How does an antibody hold on to a surface crowded with carboxylates, which are well served by water and costly to bury? That was the problem posed by the UPF0473 protein EROP_13370, from Bacillota, where acidic side chains surrounded the site's nonpolar patches.

The target sequence was: MLDSNSLYVKDENGEEVKMTILFTFDAPEGAQYVVFQKAGSEDGEIYASRYNDEGELIPIGSDEEWDMVEEVINTFIEDEENAED

The starting antibody Fv was: VH: QVQLVQSGAEVKKPGSSVKVSCKASGGNLKYRIISWVRQAPGQGLEYLGYITARSGKTNYNEKFKGRVTITADKSTSTAYMELSSLRSEDTAVYYCARHRYGNFGEYSDINVWGQGTMVTVSS VL: DVVMTQSPLSLPVTLGQPASISCRSSQSLVDSNGNSALNWFQQRPGQSPRRLIYKASNRASGVPDRFSGSGSGTDFTLKISRVEAEDVGVYYCMQYLQLPLTFGQGTKLEIK

Backbone model:
Amino acid sequence: MLDSNSLYVKDENGEEVKMTILFTFDAPEGAQYVVFQKAGSEDGEIYASRYNDEGELIPIGSDEEWDMVEEVINTFIEDEENAED
Amino acid sequence: QVQLVQSGAEVKKPGSSVKVSCKASGGNLKYRIISWVRQAPGQGLEYLGYITARSGKTNYNEKFKGRVTITADKSTSTAYMELSSLRSEDTAVYYCARHRYGNFGEYSDINVWGQGTMVTVSS
Amino acid sequence: DVVMTQSPLSLPVTLGQPASISCRSSQSLVDSNGNSALNWFQQRPGQSPRRLIYKASNRASGVPDRFSGSGSGTDFTLKISRVEAEDVGVYYCMQYLQLPLTFGQGTKLEIK
């Protein structure tokens, strides 16, 4: 059975790296975002990217876009901490 | 608005250590990279190292040869930088700086600076 | 280490006139996404640095549009189209492509 919480991205050497999806969300204008980290690196850095209908990742570019995305990430962190017991 | 608030100025003797704190307000350090940068009087900026607060993973500038220790307490959203075996040339303003989150395949830049902590090393 | 070289180191400018600051890296700053990993910071007298530009040409939020960054790879320029009194300070470029992070020496901008 395929794990729907995973995605694969290419690193700088063209090799695929498995990622764990933390969550996805849509902006009010309809742009779609994914927040993820390297599989097996649960305490490591997180990344975010916009994605299209084909599942391709589109880099986040501007401060305005990052500010919105980071606000959602901060909310996710707060909810995650409240849900842990 | 995220702010990085650092501990107050310190006067230290040569051979001692100093530990500077950097507390994030209006956000959480959990997944953040925090860098430390210093500036000697009248001089430019110099990188000391960083920490990824959640994992505790660090990187240190080799120039300091193990005199720098960077730690974080994610429960209090506070990062720390300790510099040991102080010398007079360590007199500087010490800054913490927070990196933006990034796209995979790129390094994230510094987007928020603390107010700085003056450390004076004198005999 | 990537060496960052700024010029000029001192830049007296007449109020209302343009200013231009050069930054050169000892190796390419292009990342795997094709962006140049270069910040420009402004440090006003007595203050901590403030981010002006990221990815060589992207103006940071809240930075006036008279500031612009250009360049790619190894050669970069910060321009101020019309210098104002509050622009006095020291300007630094920084590369964030690899560790250690490295800064240019700084360019001190003064009103003549």
């Amino acid at each position: 059975m395929l794990d729907s919480n995973s995605l694969y991205v290419k690193d700088e050497n063209g090799e695929e790296v498995k990622m764990t999806i933390l969550f996805t969300f849509d902006a009010p204008e309809g742009a779609q975002y994914v927040v993820f980290q390297k599989a097996g690196s649960e305490d490591g850095e997180i990344y975010a990217s916009r994605y299209n209908d084909e599942g391709e990742l589109i880099p986040i570019g501007s401060d305005e876009e990052w500010d919105m995305v980071e606000e959602v990430i901060n909310t996710f962190i707060e909810d995650e901490e409240n849900a842990e017991d | 608005q995220v702010q990085l608030v650092q501990s107050g100025a310190e006067v230290k003797k040569p051979g001692s250590s100093v530990k500077v704190s950097c507390k994030a307000s209006g956000g959480n350090l959990k997944y953040r990279i925090i860098s430390w940068v210093r500036q000697a009087p009248g001089q430019g900026l110099e990188y000391l190292g960083y920490i990824t607060a959640r994992s505790g993973k660090t990187n240190y500038n080799e120039k300091f040869k193990g005199r720098v220790t960077i730690t974080a307490d994610k429960s209090t959203s506070t990062a720390y930088m300790e510099l040991s075996s102080l010398r007079s040339e360590d007199t500087a303003v010490y800054y913490c700086a927070r990196h933006r989150y990034g796209n995979f395949g790129e390094y994230s830049d510094i987007n928020v600076w603390g107010q700085g902590t003056m450390v004076t090393v004198s005999s | 280490d990537v060496v960052m070289t700024q010029s000029p180191l001192s830049l007296p400018v007449t109020l209302g006139q343009p200013a231009s600051i050069s930054c050169r890296s000892s190796q390419s700053l292009v990342d795997s996404n094709g962006n140049s990993a270069l910040n420009w910071f402004q440090q006003r007298p007595g203050q901590s640095p403030r981010r002006l530009i990221y990815k060589a040409s992207n103006r940071a939020s809240g930075v006036p549009d008279r500031f612009s960054g250009s360049g790619s790879g190894t050669d970069f320029t910060l321009k101020i189209s019309r210098v104002e009194a509050e622009d006095v300070g020291v300007y630094y470029c920084m590369q964030y492509l690899q560790l250690p992070l490295t800064f240019g020496q700084g360019t001190k901008l003064e009103i003549k």

I'll mark antibody residues HC for heavy chain and LC for light chain; unmarked residues are the target's, and numbering is sequential along each chain. Every structure and effect came from comparing computed models, with nothing measured. The baseline was always the best design so far, and only improvements were carried forward.

For the first variant, LC S32N, the predicted binding verdict was neutral. Serine and asparagine, both small and polar, each rested against E12 from CDR-L1. Elsewhere, HC N28 lost its hydrogen bond to E81 at no evident cost.

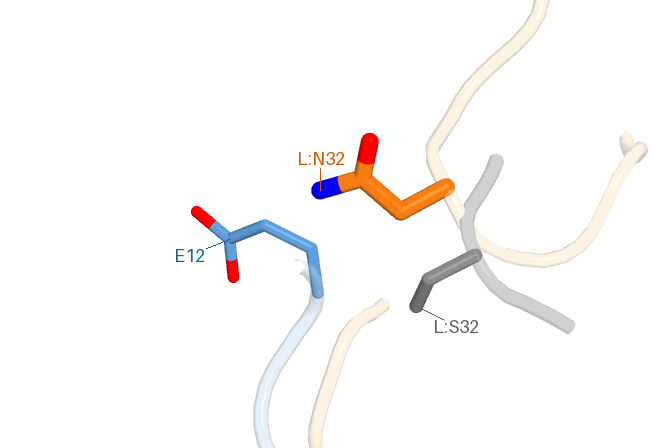
LC S32N beside target E12, with the old side chain gray, the new one orange and the target blue. Dashes in these pictures mark polar contacts in a single prediction; the text counts only contacts that most of the models share.

With HC Y101L in place, the target was predicted to be engaged about as well as by the baseline. In CDR-H3, leucine gave up tyrosine's contact with I46 but still lay against W66, E70 and I73 and kept the backbone hydrogen bond to E70. That apparently sufficed here, though tyrosine stayed.

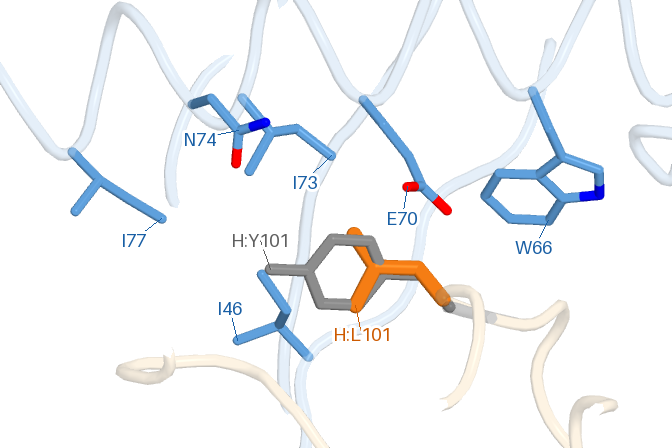
HC Y101L with target I46, W66, E70 and I73.

According to the prediction, the HC R54Y variant bound better than the baseline. This CDR-H2 arginine had made a salt bridge with D43 and a hydrogen bond to the E42 backbone. Tyrosine traded those for packing against G44, perhaps because glycine leaves its backbone accessible to a flat ring. The substitution was kept.

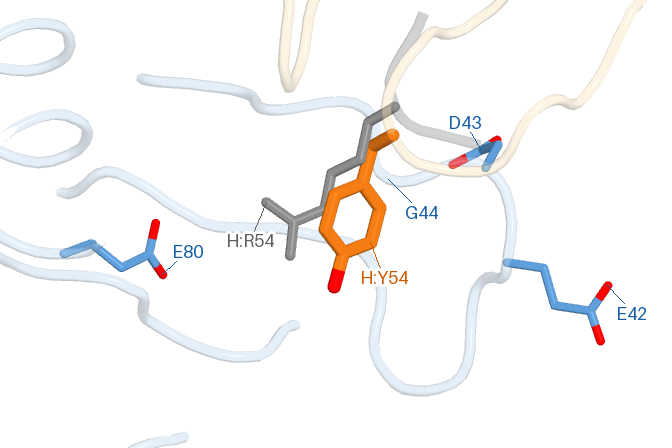
HC R54Y with target E42, D43 and G44.

Looking at LC A60N in CDR-L2, the computed verdict was neutral. Alanine only grazed D63, and asparagine did no more, so the added amide seemed to find little to do.

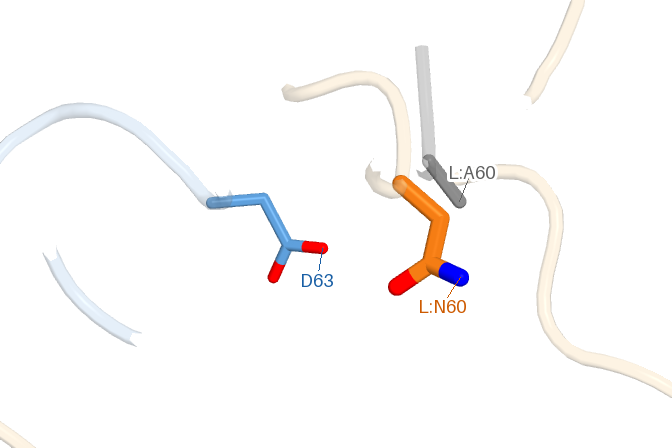
LC A60N near target D63.

With HC I33R in place, the modelled antibody engaged the target better than the baseline did. Isoleucine in CDR-H1 had by now only a glancing contact with E45, whereas arginine formed a salt bridge with it. A long, positive side chain plausibly suited that carboxylate better, and it joined HC R54Y in the baseline.

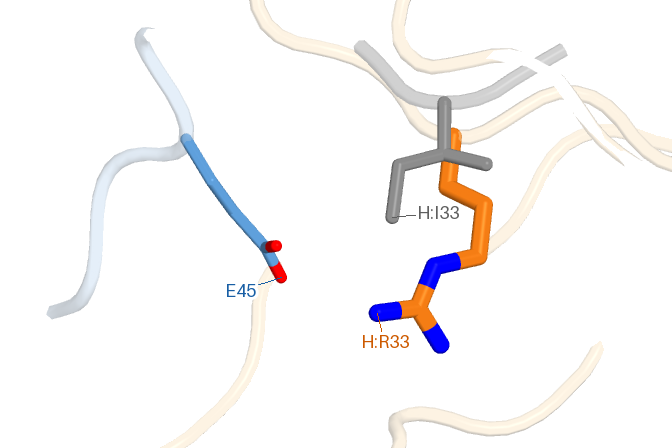
HC I33R with target E45.

The HC N103D variant was predicted to bind worse than the baseline. The CDR-H3 asparagine had leaned on P59 and hydrogen-bonded to the I60 backbone; aspartate did neither, merely brushing Y47 and W66. HC R100 also lost its salt bridges to D63 and D67. Replacing a hydrogen-bond donor with a negative charge probably sat badly on this acidic surface.

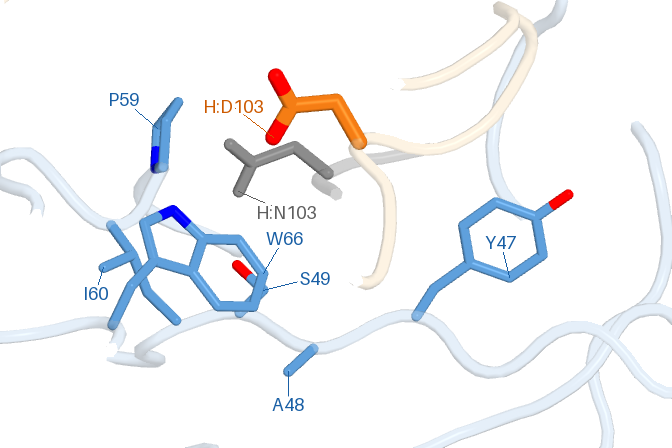
HC N103D with target Y47, P59, I60 and W66.

Turning to LC Y54R, in the framework, the predicted verdict was neutral. Tyrosine had contacted S62 and D63 and hydrogen-bonded to the D63 backbone. Arginine instead bonded to the G61 backbone and paired with the charge of D63, seemingly an even exchange.

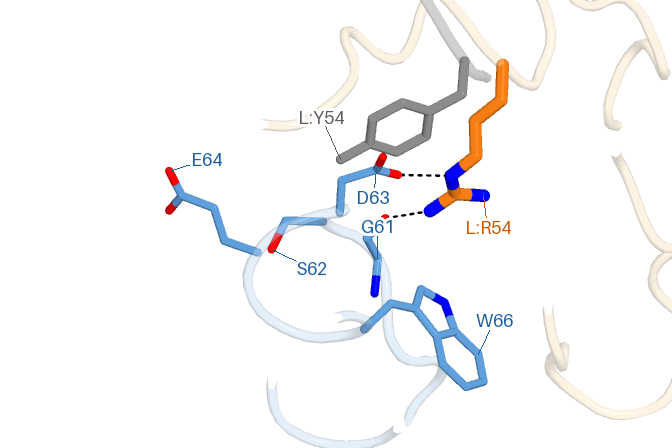
LC Y54R with target G61, S62 and D63.

With HC F104P in CDR-H3, computed engagement about matched the baseline. Phenylalanine had spread across V9, D11, M19, F36 and Y47, while proline reached only V9 and F36. New contacts elsewhere, including HC Y107 against E12 and an LC S32 hydrogen bond to the D11 backbone, may have compensated.

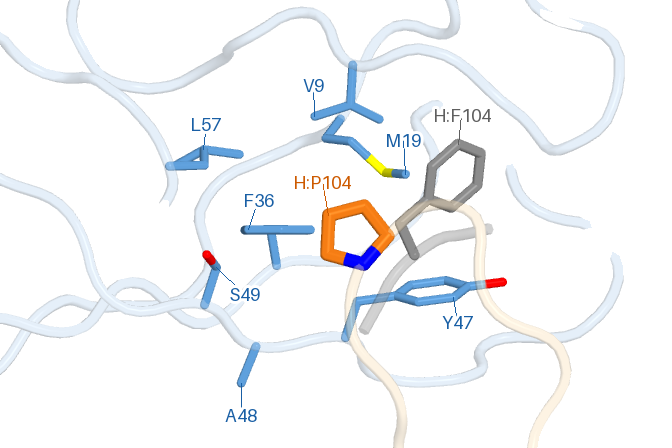
HC F104P with target V9, M19, F36 and Y47.

By the prediction, the HC Y54E variant bound much as the baseline did. Glutamate lay against G44 just as tyrosine had. So we should revise the earlier explanation: a ring was apparently unnecessary, and contact with G44, or simply removing arginine, may have been what mattered.

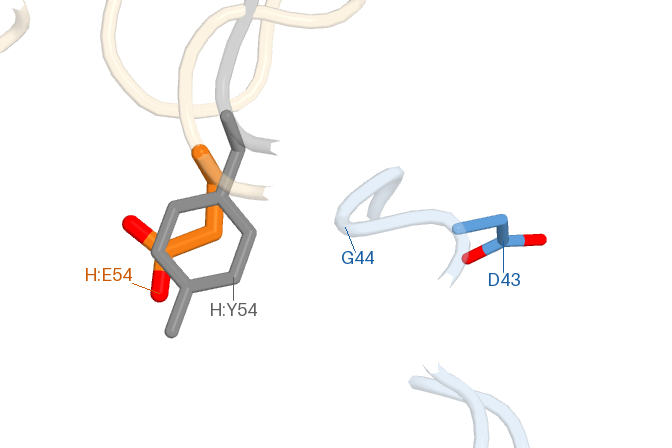
HC Y54E with target D43 and G44.

Looking again at HC Y101L, now on the baseline carrying HC R54Y/I33R, the predicted verdict was unfavorable. This time leucine kept I46, W66 and E70 but lost I73. That contact may have been harder to spare, although the contacts alone could not settle why the same substitution fared differently in a different background.

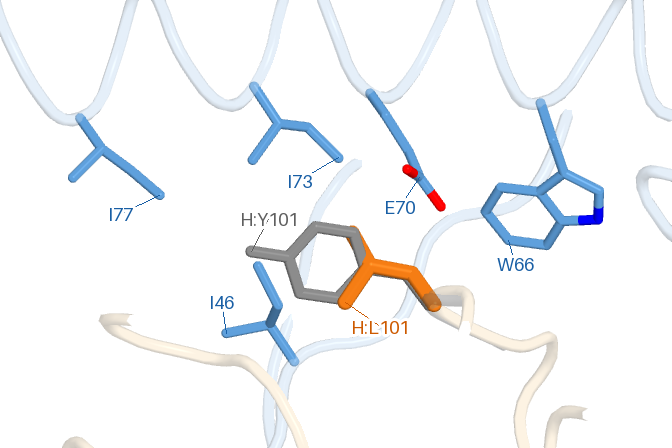
HC Y101L with target I46, W66, I73 and I77.

With LC S61K in CDR-L2, the target was expected to be held about as well as before. Lysine kept serine's backbone hydrogen bond to D63 and added packing there, plus a salt bridge with D67. But HC R100 lost its own bridge to D67, and HC Y101 its hydrogen bond to E70, so gains and losses may have cancelled.

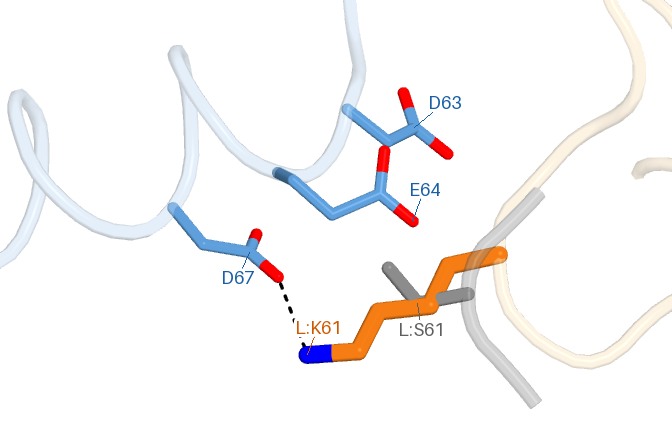
LC S61K with target D63, E64 and D67.

According to the prediction, the HC N103H variant bound worse than the baseline. Histidine preserved the contact with P59 but not the hydrogen bond to I60, and neighboring HC G102 lost its backbone pairing with A48. Since aspartate had also lost the I60 bond, asparagine's precise fit seemed a better explanation than charge alone.

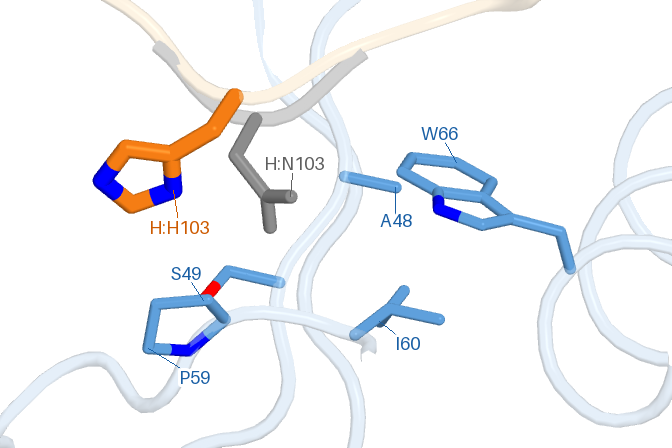
HC N103H with target A48, P59 and I60.

For HC G102K, the computed binding verdict was favorable. Glycine had offered only its backbone hydrogen bond to A48. Lysine retained it, laid its side chain along E45 and Y47, and formed a salt bridge with E45. The benefit probably came from adding packing and complementary charge while preserving that CDR-H3 backbone pairing. This became the baseline.

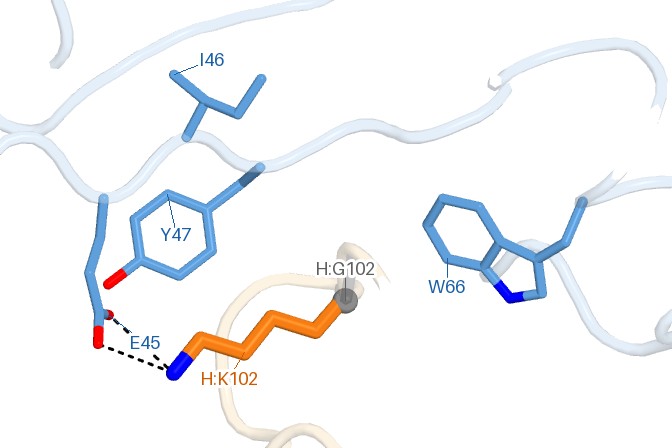
HC G102K with target E45 and Y47.

With HC T52V in place, predicted engagement stayed about level with the baseline. The CDR-H2 threonine had skimmed D43 and G44, and the similarly sized valine settled against G44 and E45. A little more nonpolar contact seemed to be worth little on this polar loop.

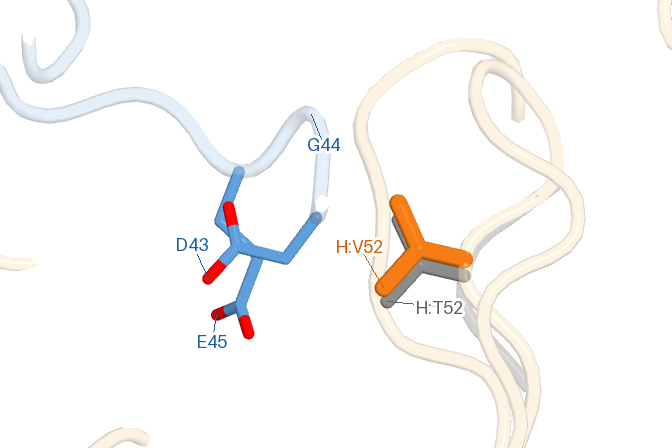
HC T52V with target D43, G44 and E45.

The HC Y101F variant was predicted to bind about as well as the baseline. Phenylalanine preserved the contacts with I46, W66, E70 and I73 and the backbone hydrogen bond to E70, suggesting that tyrosine's hydroxyl was dispensable.

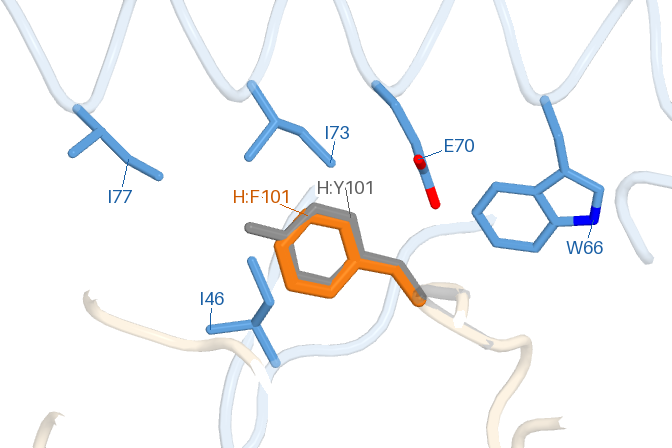
HC Y101F with target I46, W66, E70 and I73.

The best design, then, carried HC I33R/R54Y/G102K with an unchanged LC. It was predicted to bind far better than the start, with moderate confidence in the modelled interface.

Its sequence was: VH: QVQLVQSGAEVKKPGSSVKVSCKASGGNLKYRRISWVRQAPGQGLEYLGYITAYSGKTNYNEKFKGRVTITADKSTSTAYMELSSLRSEDTAVYYCARHRYKNFGEYSDINVWGQGTMVTVSS VL: DVVMTQSPLSLPVTLGQPASISCRSSQSLVDSNGNSALNWFQQRPGQSPRRLIYKASNRASGVPDRFSGSGSGTDFTLKISRVEAEDVGVYYCMQYLQLPLTFGQGTKLEIK

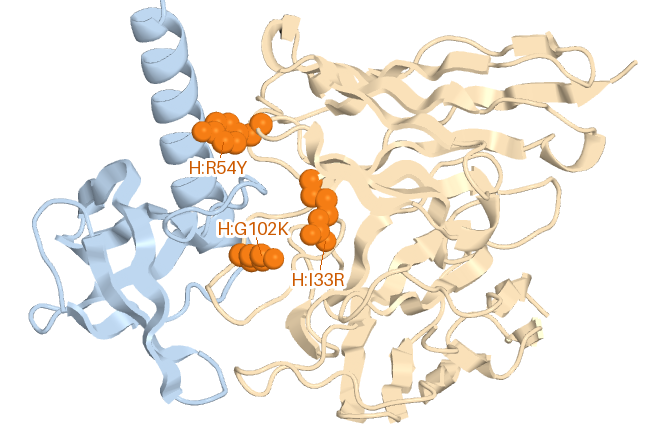
The final complex, with the target pale blue, the antibody pale orange and the HC I33R/R54Y/G102K side chains as orange spheres.

So what did this target want? The predictions favored an interface centered on CDR-H3: an aromatic ring at HC 101 against I46, W66 and I73, lysine at HC 102 reaching E45, and asparagine at HC 103 bonding to the I60 backbone. HC F104 covered the patch around V9 and F36, though proline was tolerated. Around this core, HC R32, HC R98 and HC R100 met E70, HC K30 met E80, and LC R51 met D63, although none of these was varied.

At the target's E42 to E45 loop, the predictions preferred tyrosine or glutamate to arginine at HC 54, and arginine to isoleucine at HC 33. The HC R33 salt bridge was no longer evident in the final model, however, where HC K102 paired with E45.

Positive charge was thus favored selectively: it helped near E45, but added nothing beside D63 and D67, which already had partners nearby. What the predictions advised against was aspartate or histidine at HC 103 and, in the improved background, trading the HC 101 ring for leucine.